# Tuning a nanobody against a TrmB-domain protein

The target, a transcription regulator TrmB N-terminal domain-containing protein from Candidatus Thermoplasmatota: MFDVRIRDGPRISPGDDLHLRVAKFLYKLGLARDRDLEDPASSAAVAVFEELLSGWRSLEELSSRVPRTTAYRLVERMRETGLVEEGKGEGRKRRYRVRGGDLDLALDFLETNVRVYLRILRMEAARLREGL

The starting nanobody (VHH): QVQLQESGGGLVQAGGSLRLSCAASGTIPILSLTGWYRQAPGKEREFVAAIASDGSTIYADSVKGRFTISRDNAKNTVYLQMNSLKPEDTAVYYCAVTPFLGGPRSERDYWGQGTQVTVSS

Structure prediction before any mutation:
């Protein structure tokens, strides 16, 4: 299921450290909570996303940072936004990363699919109206 | 189920051109990206280009201006026109359909078998 939640939140500032920058970014997508903004260094969401920004990671590798069940939940949540991809067809353990290893590319994918989805809804609304 | 078959790979001199084709059988999901990835020996697979159902396109920076992705809906086929080829473009090129609908782990991208592109210097 595709699931992106839009939130208005604090903008990233020049003085923010990496953890806070990641927390603010994830907050705007409904992937982080108020407490993650208050203490980004302790955030499981921040830790997982930082790892996936850095390269391919398995759940086992993520489990060294956060409990495995938490890592699984967060990775699945991040995949629902389309920003995180699963490794494909190489006969290895399932691995995850930010799509294409490039956050700008991942956002291009997200933007494109949201736009196509809204076009689909407009066409479906016309069909609904015709049936009334 | 979508099945993908690539064609059009081969050997070409640097500066040359090739056109890859990806014929799809079955219905490509409307909310998806169809595109090309490539993998050189000893390297990770990397994104090349994709096209959405509305015709909008996405390109990797390394191929912008040289490669063009297009679709022929009547033939259910996606093309990659590769111009100004460089030895660094040498790889196996895979066609893929990336459904955007996240969810159960079993919902995965669809991949072709790959076609070899070799660019000699």
């Amino acid at each position: 299921m595709f699931d992106v939640r839009i939130r208005d939140g604090p903008r990233i500032s020049p003085g923010d450290d990496l953890h806070l920058r990641v927390a603010k970014f994830l907050y705007k997508l409904g992937l982080a909570r108020d407490r993650d903004l208050e203490d980004p260094a302790s955030s499981a969401a921040v830790a997982v996303f930082e790892e996936l920004l850095s390269g391919w990671r398995s759940l086992e590798e993520l489990s060294s940072r956060v409990p495995r069940t938490t890592a699984y939940r967060l990775v699945e949540r991040m995949r629902e936004t389309g920003l995180v991809e699963e490794g494909k067809g190489e006969g290895r353990k399932r691995r995850y990363r930010v799509r294409g290893g490039d956050l700008d590319l991942a956002l291009d994918f997200l933007e494109t699919n949201v736009r196509v989805y809204l076009r689909i809804l407009r066409m479906e609304a016309a069909r609904l109206r015709e049936g009334l | 189920q979508v099945q993908l078959q690539e064609s059009g790979g081969g050997l070409v001199q640097a500066g040359g051109s090739l056109r890859l084709s990806c014929a799809a059988s079955g219905t490509i999901p409307i909310l998806s990206l169809t595109g090309w990835y490539r993998q050189a020996p000893g390297k990770e697979r990397e994104f090349v280009a994709a096209i959405a159902s509305d015709g909008s396109t996405i390109y990797a920076d390394s191929v912008k201006g040289r490669f063009t992705i297009s679709r022929d809906n009547a033939k259910n086929t996606v093309y990659l026109q590769m111009n100004s080829l460089k030895p660094e473009d040498t790889a196996v090129y895979y066609c893929a359909v990336t459904p955007f609908l996240g969810g159960p782990r079993s919902e995965r991208d669809y991949w072709g078998q790959g076609t070899q592109v070799t660019v000699s210097s």

The site centered on a helical stretch of the target from L105 to I120, with F2 nearby. The nanobody's F47, L33 and I58 gathered around target F109, its CDR2 reached target R115, and its CDR1 lay against target V116, Y117 and I120. Residues are numbered sequentially along each chain, not by an antibody scheme.

All structures and outcomes here are computed predictions, and none was tested experimentally. Each candidate changed nanobody residues in the best design so far, the incumbent, and was compared with it.

Candidate 1. I58->V shortened a CDR2 side chain that rested on target D108 and F109. Relative to the incumbent, it was predicted to bind far worse. No reliable pose emerged. Valine is only one methyl group smaller, which suggests that this patch needs isoleucine's full reach.

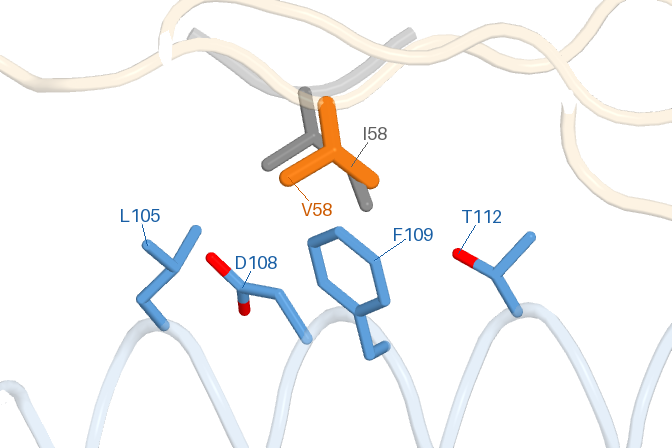
I58->V beside target L105, D108, F109 and T112, with the old side chain gray, the new one orange and target residues blue. Only one of the repeated predictions is pictured each time, with dashes for its possible hydrogen bonds; the discussion ignores those that don't recur across predictions.

Candidate 2. S32->D/S56->R/F100->H spanned all three CDRs. S32 had grazed target N113, S56 had hydrogen-bonded to target R115, and F100 had lain against target F2, L110 and N113. Predicted affinity stood far below the incumbent's, and the complex could not be placed with confidence. Arginine facing arginine, or a more polar ring in a greasy spot, could each have contributed.

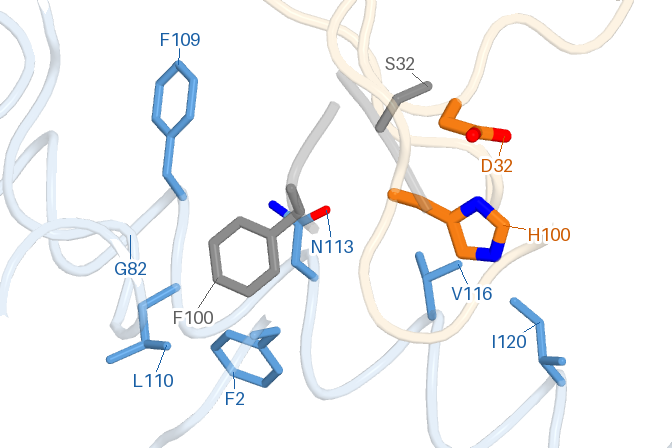
F100->H and S32->D laid onto the earlier pose, near target F2, F109, L110 and N113.

Candidate 3. In D54->N/T98->N/D109->L, the best-connected old residue was D54, which formed a salt bridge with target R115 and touched V116. Binder T98 and D109 only brushed target R99, and D109 also K88. The changes seemed to diminish modelled affinity sharply, leaving no dependable pose. Removing two acids near basic target residues may have hurt, though no change was isolated.

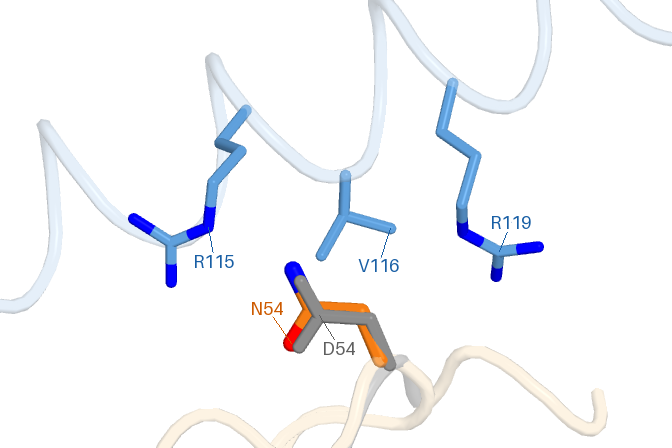
D54->N laid onto the earlier pose, with target R115, V116 and R119.

Candidate 4. S56->D put an acid in place of the serine that hydrogen-bonded to target R115. With it applied, binding was expected to weaken. The aspartate did form a salt bridge with R115, but perhaps that did not repay the cost of stripping water from a second acid beside binder D54.

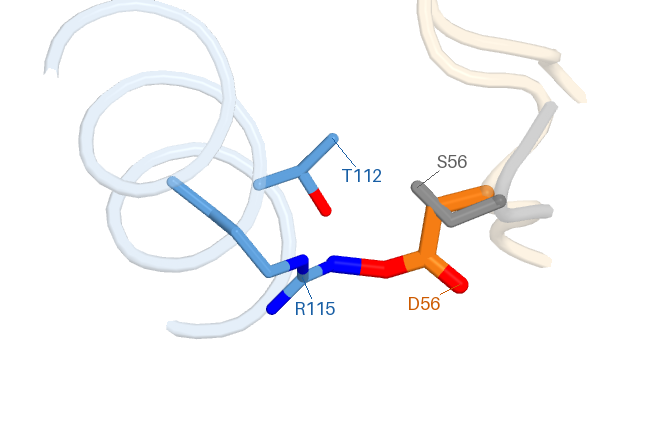
S56->D with target T112 and R115.

Candidate 5. A52->L enlarged a CDR2 residue that lay just within reach of target T112 and V116. Due to this change, the predicted interaction was undermined. The pose became uncertain, possibly because the gap was too narrow for leucine.

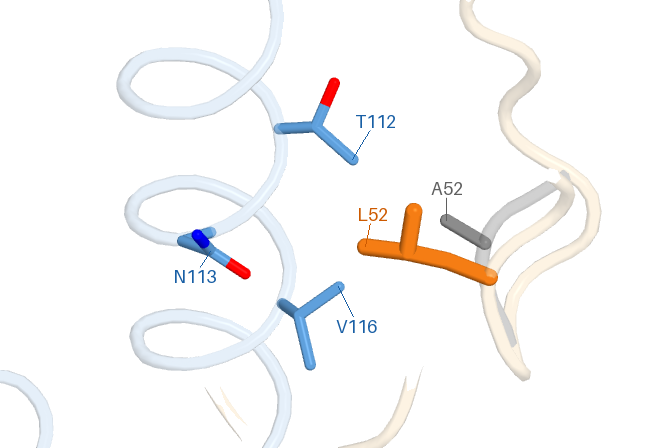
A52->L with target T112, N113 and V116.

Candidate 6. S56->E offered target R115 a longer, acidic partner instead of the serine hydroxyl. Our calculations indicated that it disfavored complex formation. Glutamate leaned on R115 with neither a salt bridge nor a hydrogen bond, so it apparently gave up a polar contact for little return.

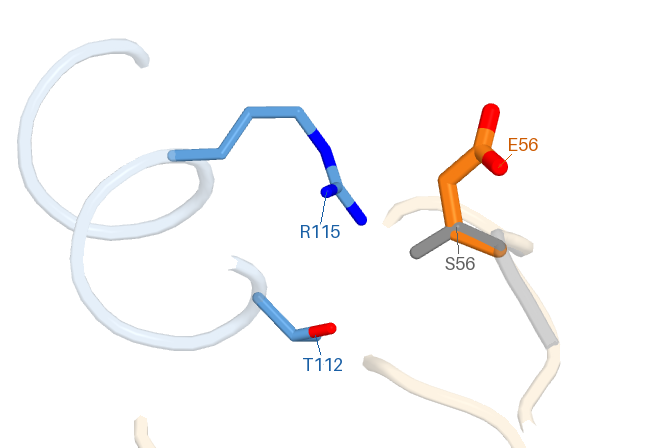
S56->E with target T112 and R115.

Candidate 7. S56->Q replaced the same partner of target R115 with a neutral amide. Relative to the incumbent, it was predicted to bind worse. Glutamine hydrogen-bonded to both target T112 and R115, so the contacts do not explain the loss. Aspartate, glutamate and glutamine are all larger than serine, hinting that size mattered here.

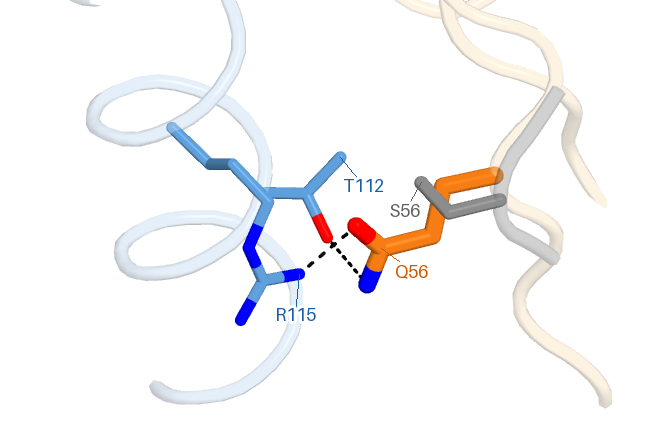
S56->Q with target T112 and R115.

Candidate 8. D54->S/I58->T/G103->P altered the salt bridge to target R115, the residue covering target D108 and F109, and a glycine that skimmed target M1. Computed affinity fell far below the incumbent's, with no trustworthy pose. Shrinking position 58 echoed the first candidate, but the lost charge or stiffer CDR3 may have shared the blame.

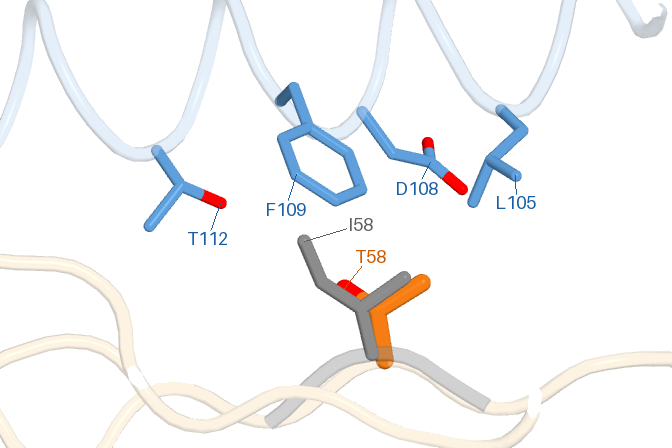
I58->T laid onto the earlier pose, with target L105, D108, F109 and T112.

Candidate 9. L31->F/L33->I/F100->P swapped three hydrophobic residues. L31 had touched target V116 and Y117, L33 target F109, and F100 target F2, L110 and N113. The set seemed to leave predicted affinity about intact and was not kept. F31 settled on target I120, I33 only grazed target T112 and N113, and P100 made no lasting contact. These thinner contacts do not explain the tie.

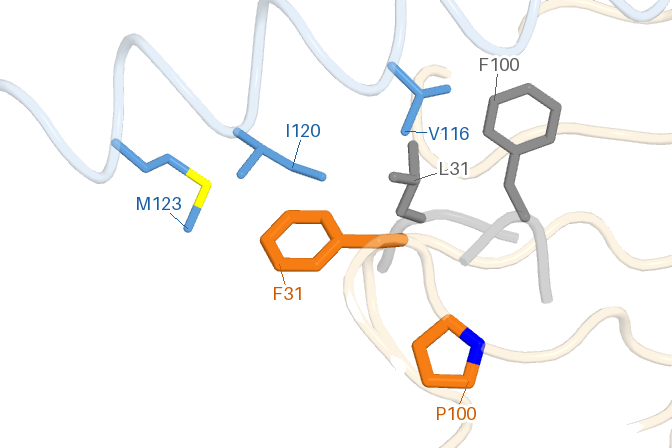
F100->P and L31->F with target V116, I120 and M123, the old binder laid onto the new pose.

Candidate 10. S53->E added charge to a CDR2 position on the fringe of target V116 and R119. With it applied, binding was expected to stay about the same, so the incumbent remained. The glutamate only brushed V116 and did not pair with R119, likely staying mostly in water. Elsewhere, binder I58 reached target T112, while binder R105 drew near the like-charged target R79.

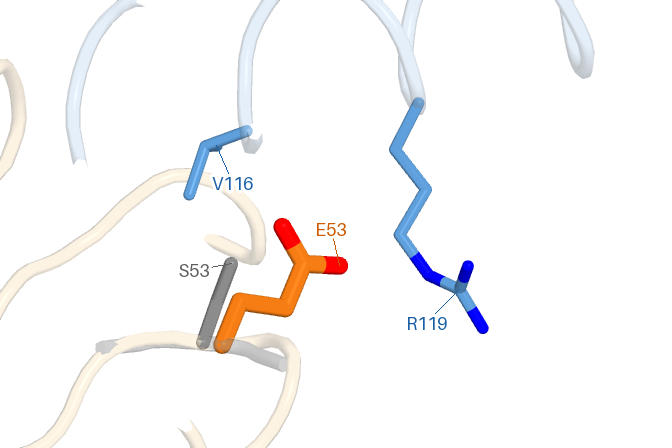
S53->E with target V116 and R119.

Candidate 11. S56->P/I58->E/L101->F changed residues that had contacted target R115, D108 and F109, and F2, respectively. The predicted interaction was severely undermined, and no convincing pose was found. Glutamate would face acidic D108 and nonpolar F109, and proline lacks serine's hydroxyl, so either is a plausible cause.

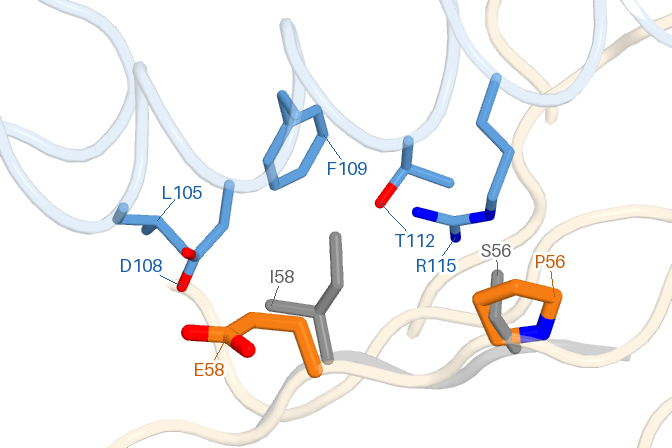
I58->E and S56->P laid onto the earlier pose, with target D108, F109, T112 and R115.

Candidate 12. I58->T/L101->Y/R108->Y replaced the isoleucine on target D108 and F109, the leucine on target F2, and an arginine with no regular partner. Our calculations indicated that this disfavored complex formation. Binder Y101 spread over target M1, F2 and E80, and binder Y108 found nothing. T58 slipped off target F109, and binder L31 lost target V116. The new packing in CDR3 perhaps could not offset those losses.

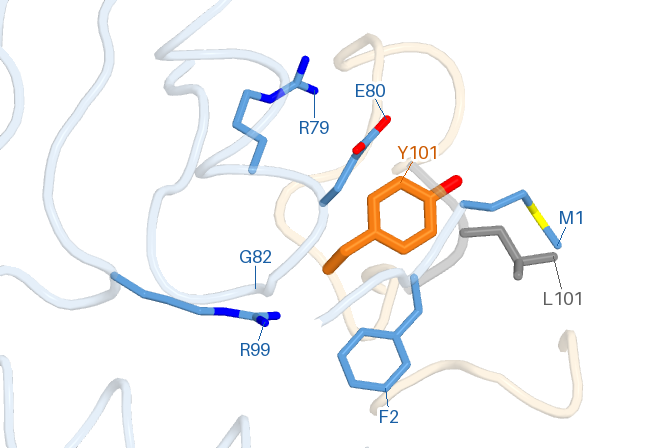
L101->Y with target M1, F2, R79 and E80, the old binder laid onto the new pose.

Candidate 13. L33->M/A52->Q/D54->I changed the leucine on target F109, the alanine near target T112 and V116, and the aspartate paired with target R115. Relative to the incumbent, it was expected to bind worse, and its pose was unresolved. Crowding at 52 would fit the earlier leucine result, although the other changes could also be responsible.

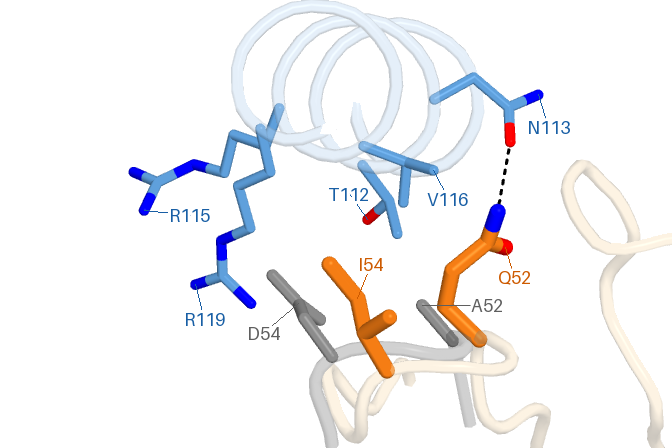
D54->I and A52->Q with target T112, R115 and V116.

Candidate 14. L31->T put a smaller, polar residue where leucine had rested on target V116 and Y117. Predicted affinity stood above the incumbent's, and this design took its place. T31 retained only Y117, and binder D54 and S56 lost their bonds to target R115. In exchange, binder I58 reached target T112, and the backbone of binder G102 and G103 hydrogen-bonded to target R79. The shorter side chain may have let the nanobody settle differently, bringing CDR3 in.

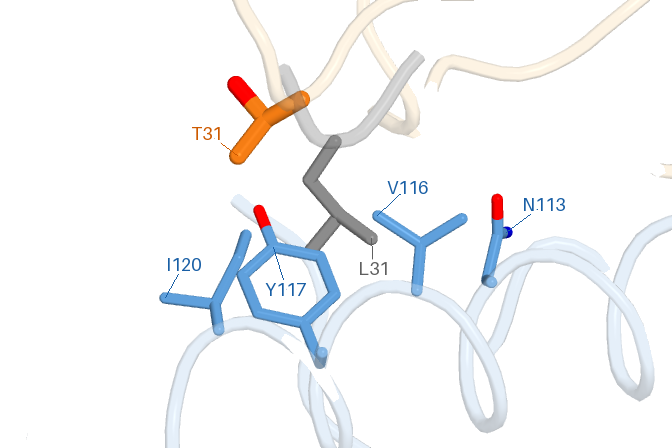
L31->T with target N113, V116, Y117 and I120.

Candidate 15. T31->L/R105->G/S106->G restored the leucine and stripped two CDR3 side chains. T31 had touched target Y117. Binder R105 had formed salt bridges with target E76 and E86 while lying against the like-charged R94, and S106 had no steady partner. The changes seemed to diminish modelled affinity. L31 covered target V116, Y117 and I120, and binder S56 and L101 regained target R115 and F2. However, the new glycines held nothing and both bonds to target R79 vanished, suggesting that the CDR3 grip was worth more.

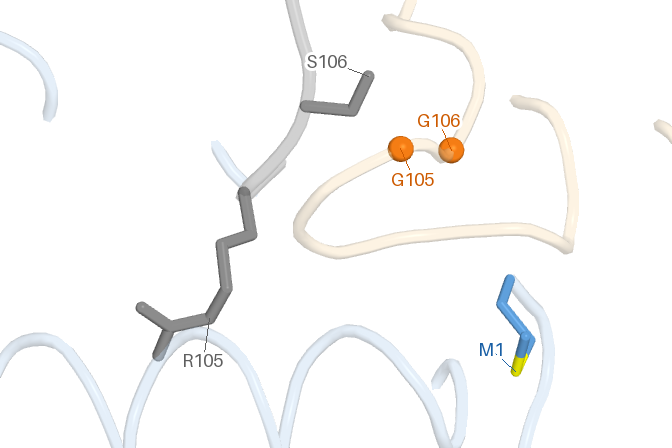
R105->G and S106->G with target M1, the old binder laid onto the new pose.

Candidate 16. L101->I/G102->S/P104->S reworked CDR3 in the T31 design. L101 had only skimmed target M1, F2 and R99, G102 had shared a backbone hydrogen bond with target R79, and P104 had grazed R79. With these applied, binding was expected to strengthen, and all three were carried forward. I101 packed against target F2 and E80. S102 kept a backbone bond to target R79, touched E85 and hydrogen-bonded to the backbone of E86, while S104 stayed peripheral. Binder F100 added a backbone bond to target R99. The loop likely fitted more snugly, though no single change can take the credit.

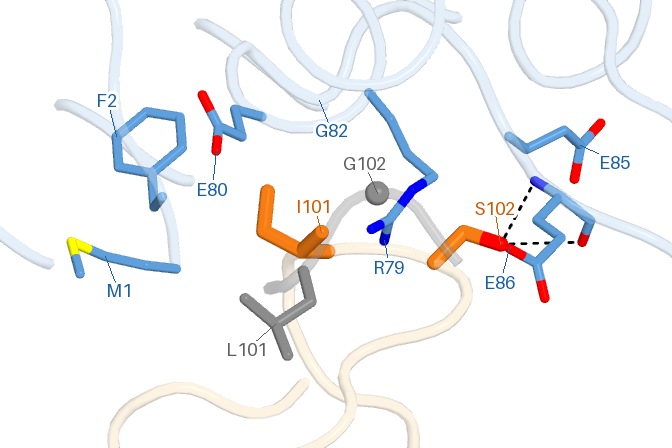
L101->I and G102->S with target F2, R79, E80, E85 and E86.

Candidate 17. L33->Y put a phenol ring in place of the CDR1 leucine on target F109. Due to this change, the predicted interaction was reinforced, making a new incumbent. Y33 packed against target F109 and T112 and hydrogen-bonded to N113 and the backbone of F109. Tyrosine probably suited this partly polar helix face because it kept the nonpolar contact while adding a hydroxyl.

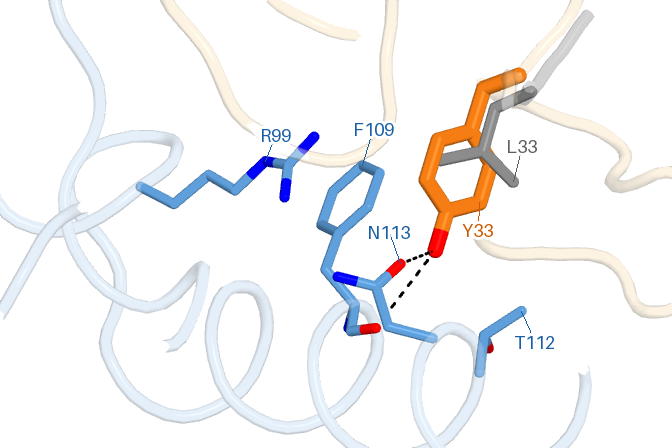
L33->Y with target R99, F109, T112 and N113.

That design was the best overall. It carried L31->T/L33->Y/L101->I/G102->S/P104->S, had a confidently modelled interface, and was predicted to bind far better than the start.

The final nanobody: QVQLQESGGGLVQAGGSLRLSCAASGTIPITSYTGWYRQAPGKEREFVAAIASDGSTIYADSVKGRFTISRDNAKNTVYLQMNSLKPEDTAVYYCAVTPFISGSRSERDYWGQGTQVTVSS

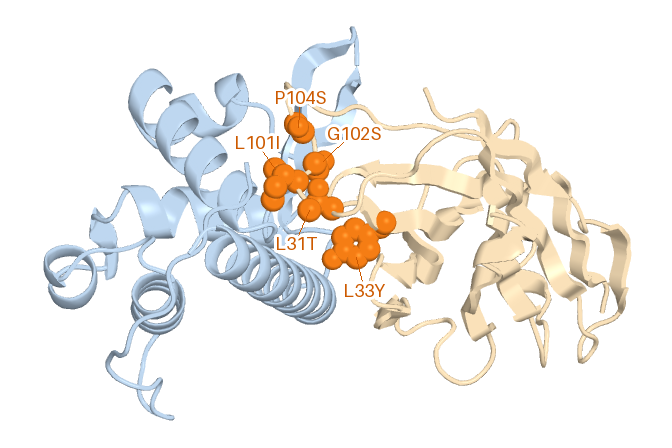
The final complex, with the target pale blue, the binder pale orange and side chains that differ from the start as orange spheres.

The predictions favored a binder that covers target F109 with F47, a full-length isoleucine at 58, and a tyrosine at 33 that also bonds to the helix. Further along that helix, they favored a small threonine at 31 against target Y117, with binder I30 on target I120 and F100 on target N113, V116 and Y117. In CDR3, the favored combination put isoleucine at 101 on target F2 and E80, with serine and glycine at 102 and 103 offering backbone bonds to target R79.

The predictions argued against shortening binder I58, enlarging A52, or trading S56 for a bigger residue, even one that bonds well to target R115. Replacing binder D54 or R105 also fared poorly, but only in company with other changes, and the final design lacked their salt bridges. Overall, the modelled target rewarded close fit and backbone hydrogen bonds more than added charge.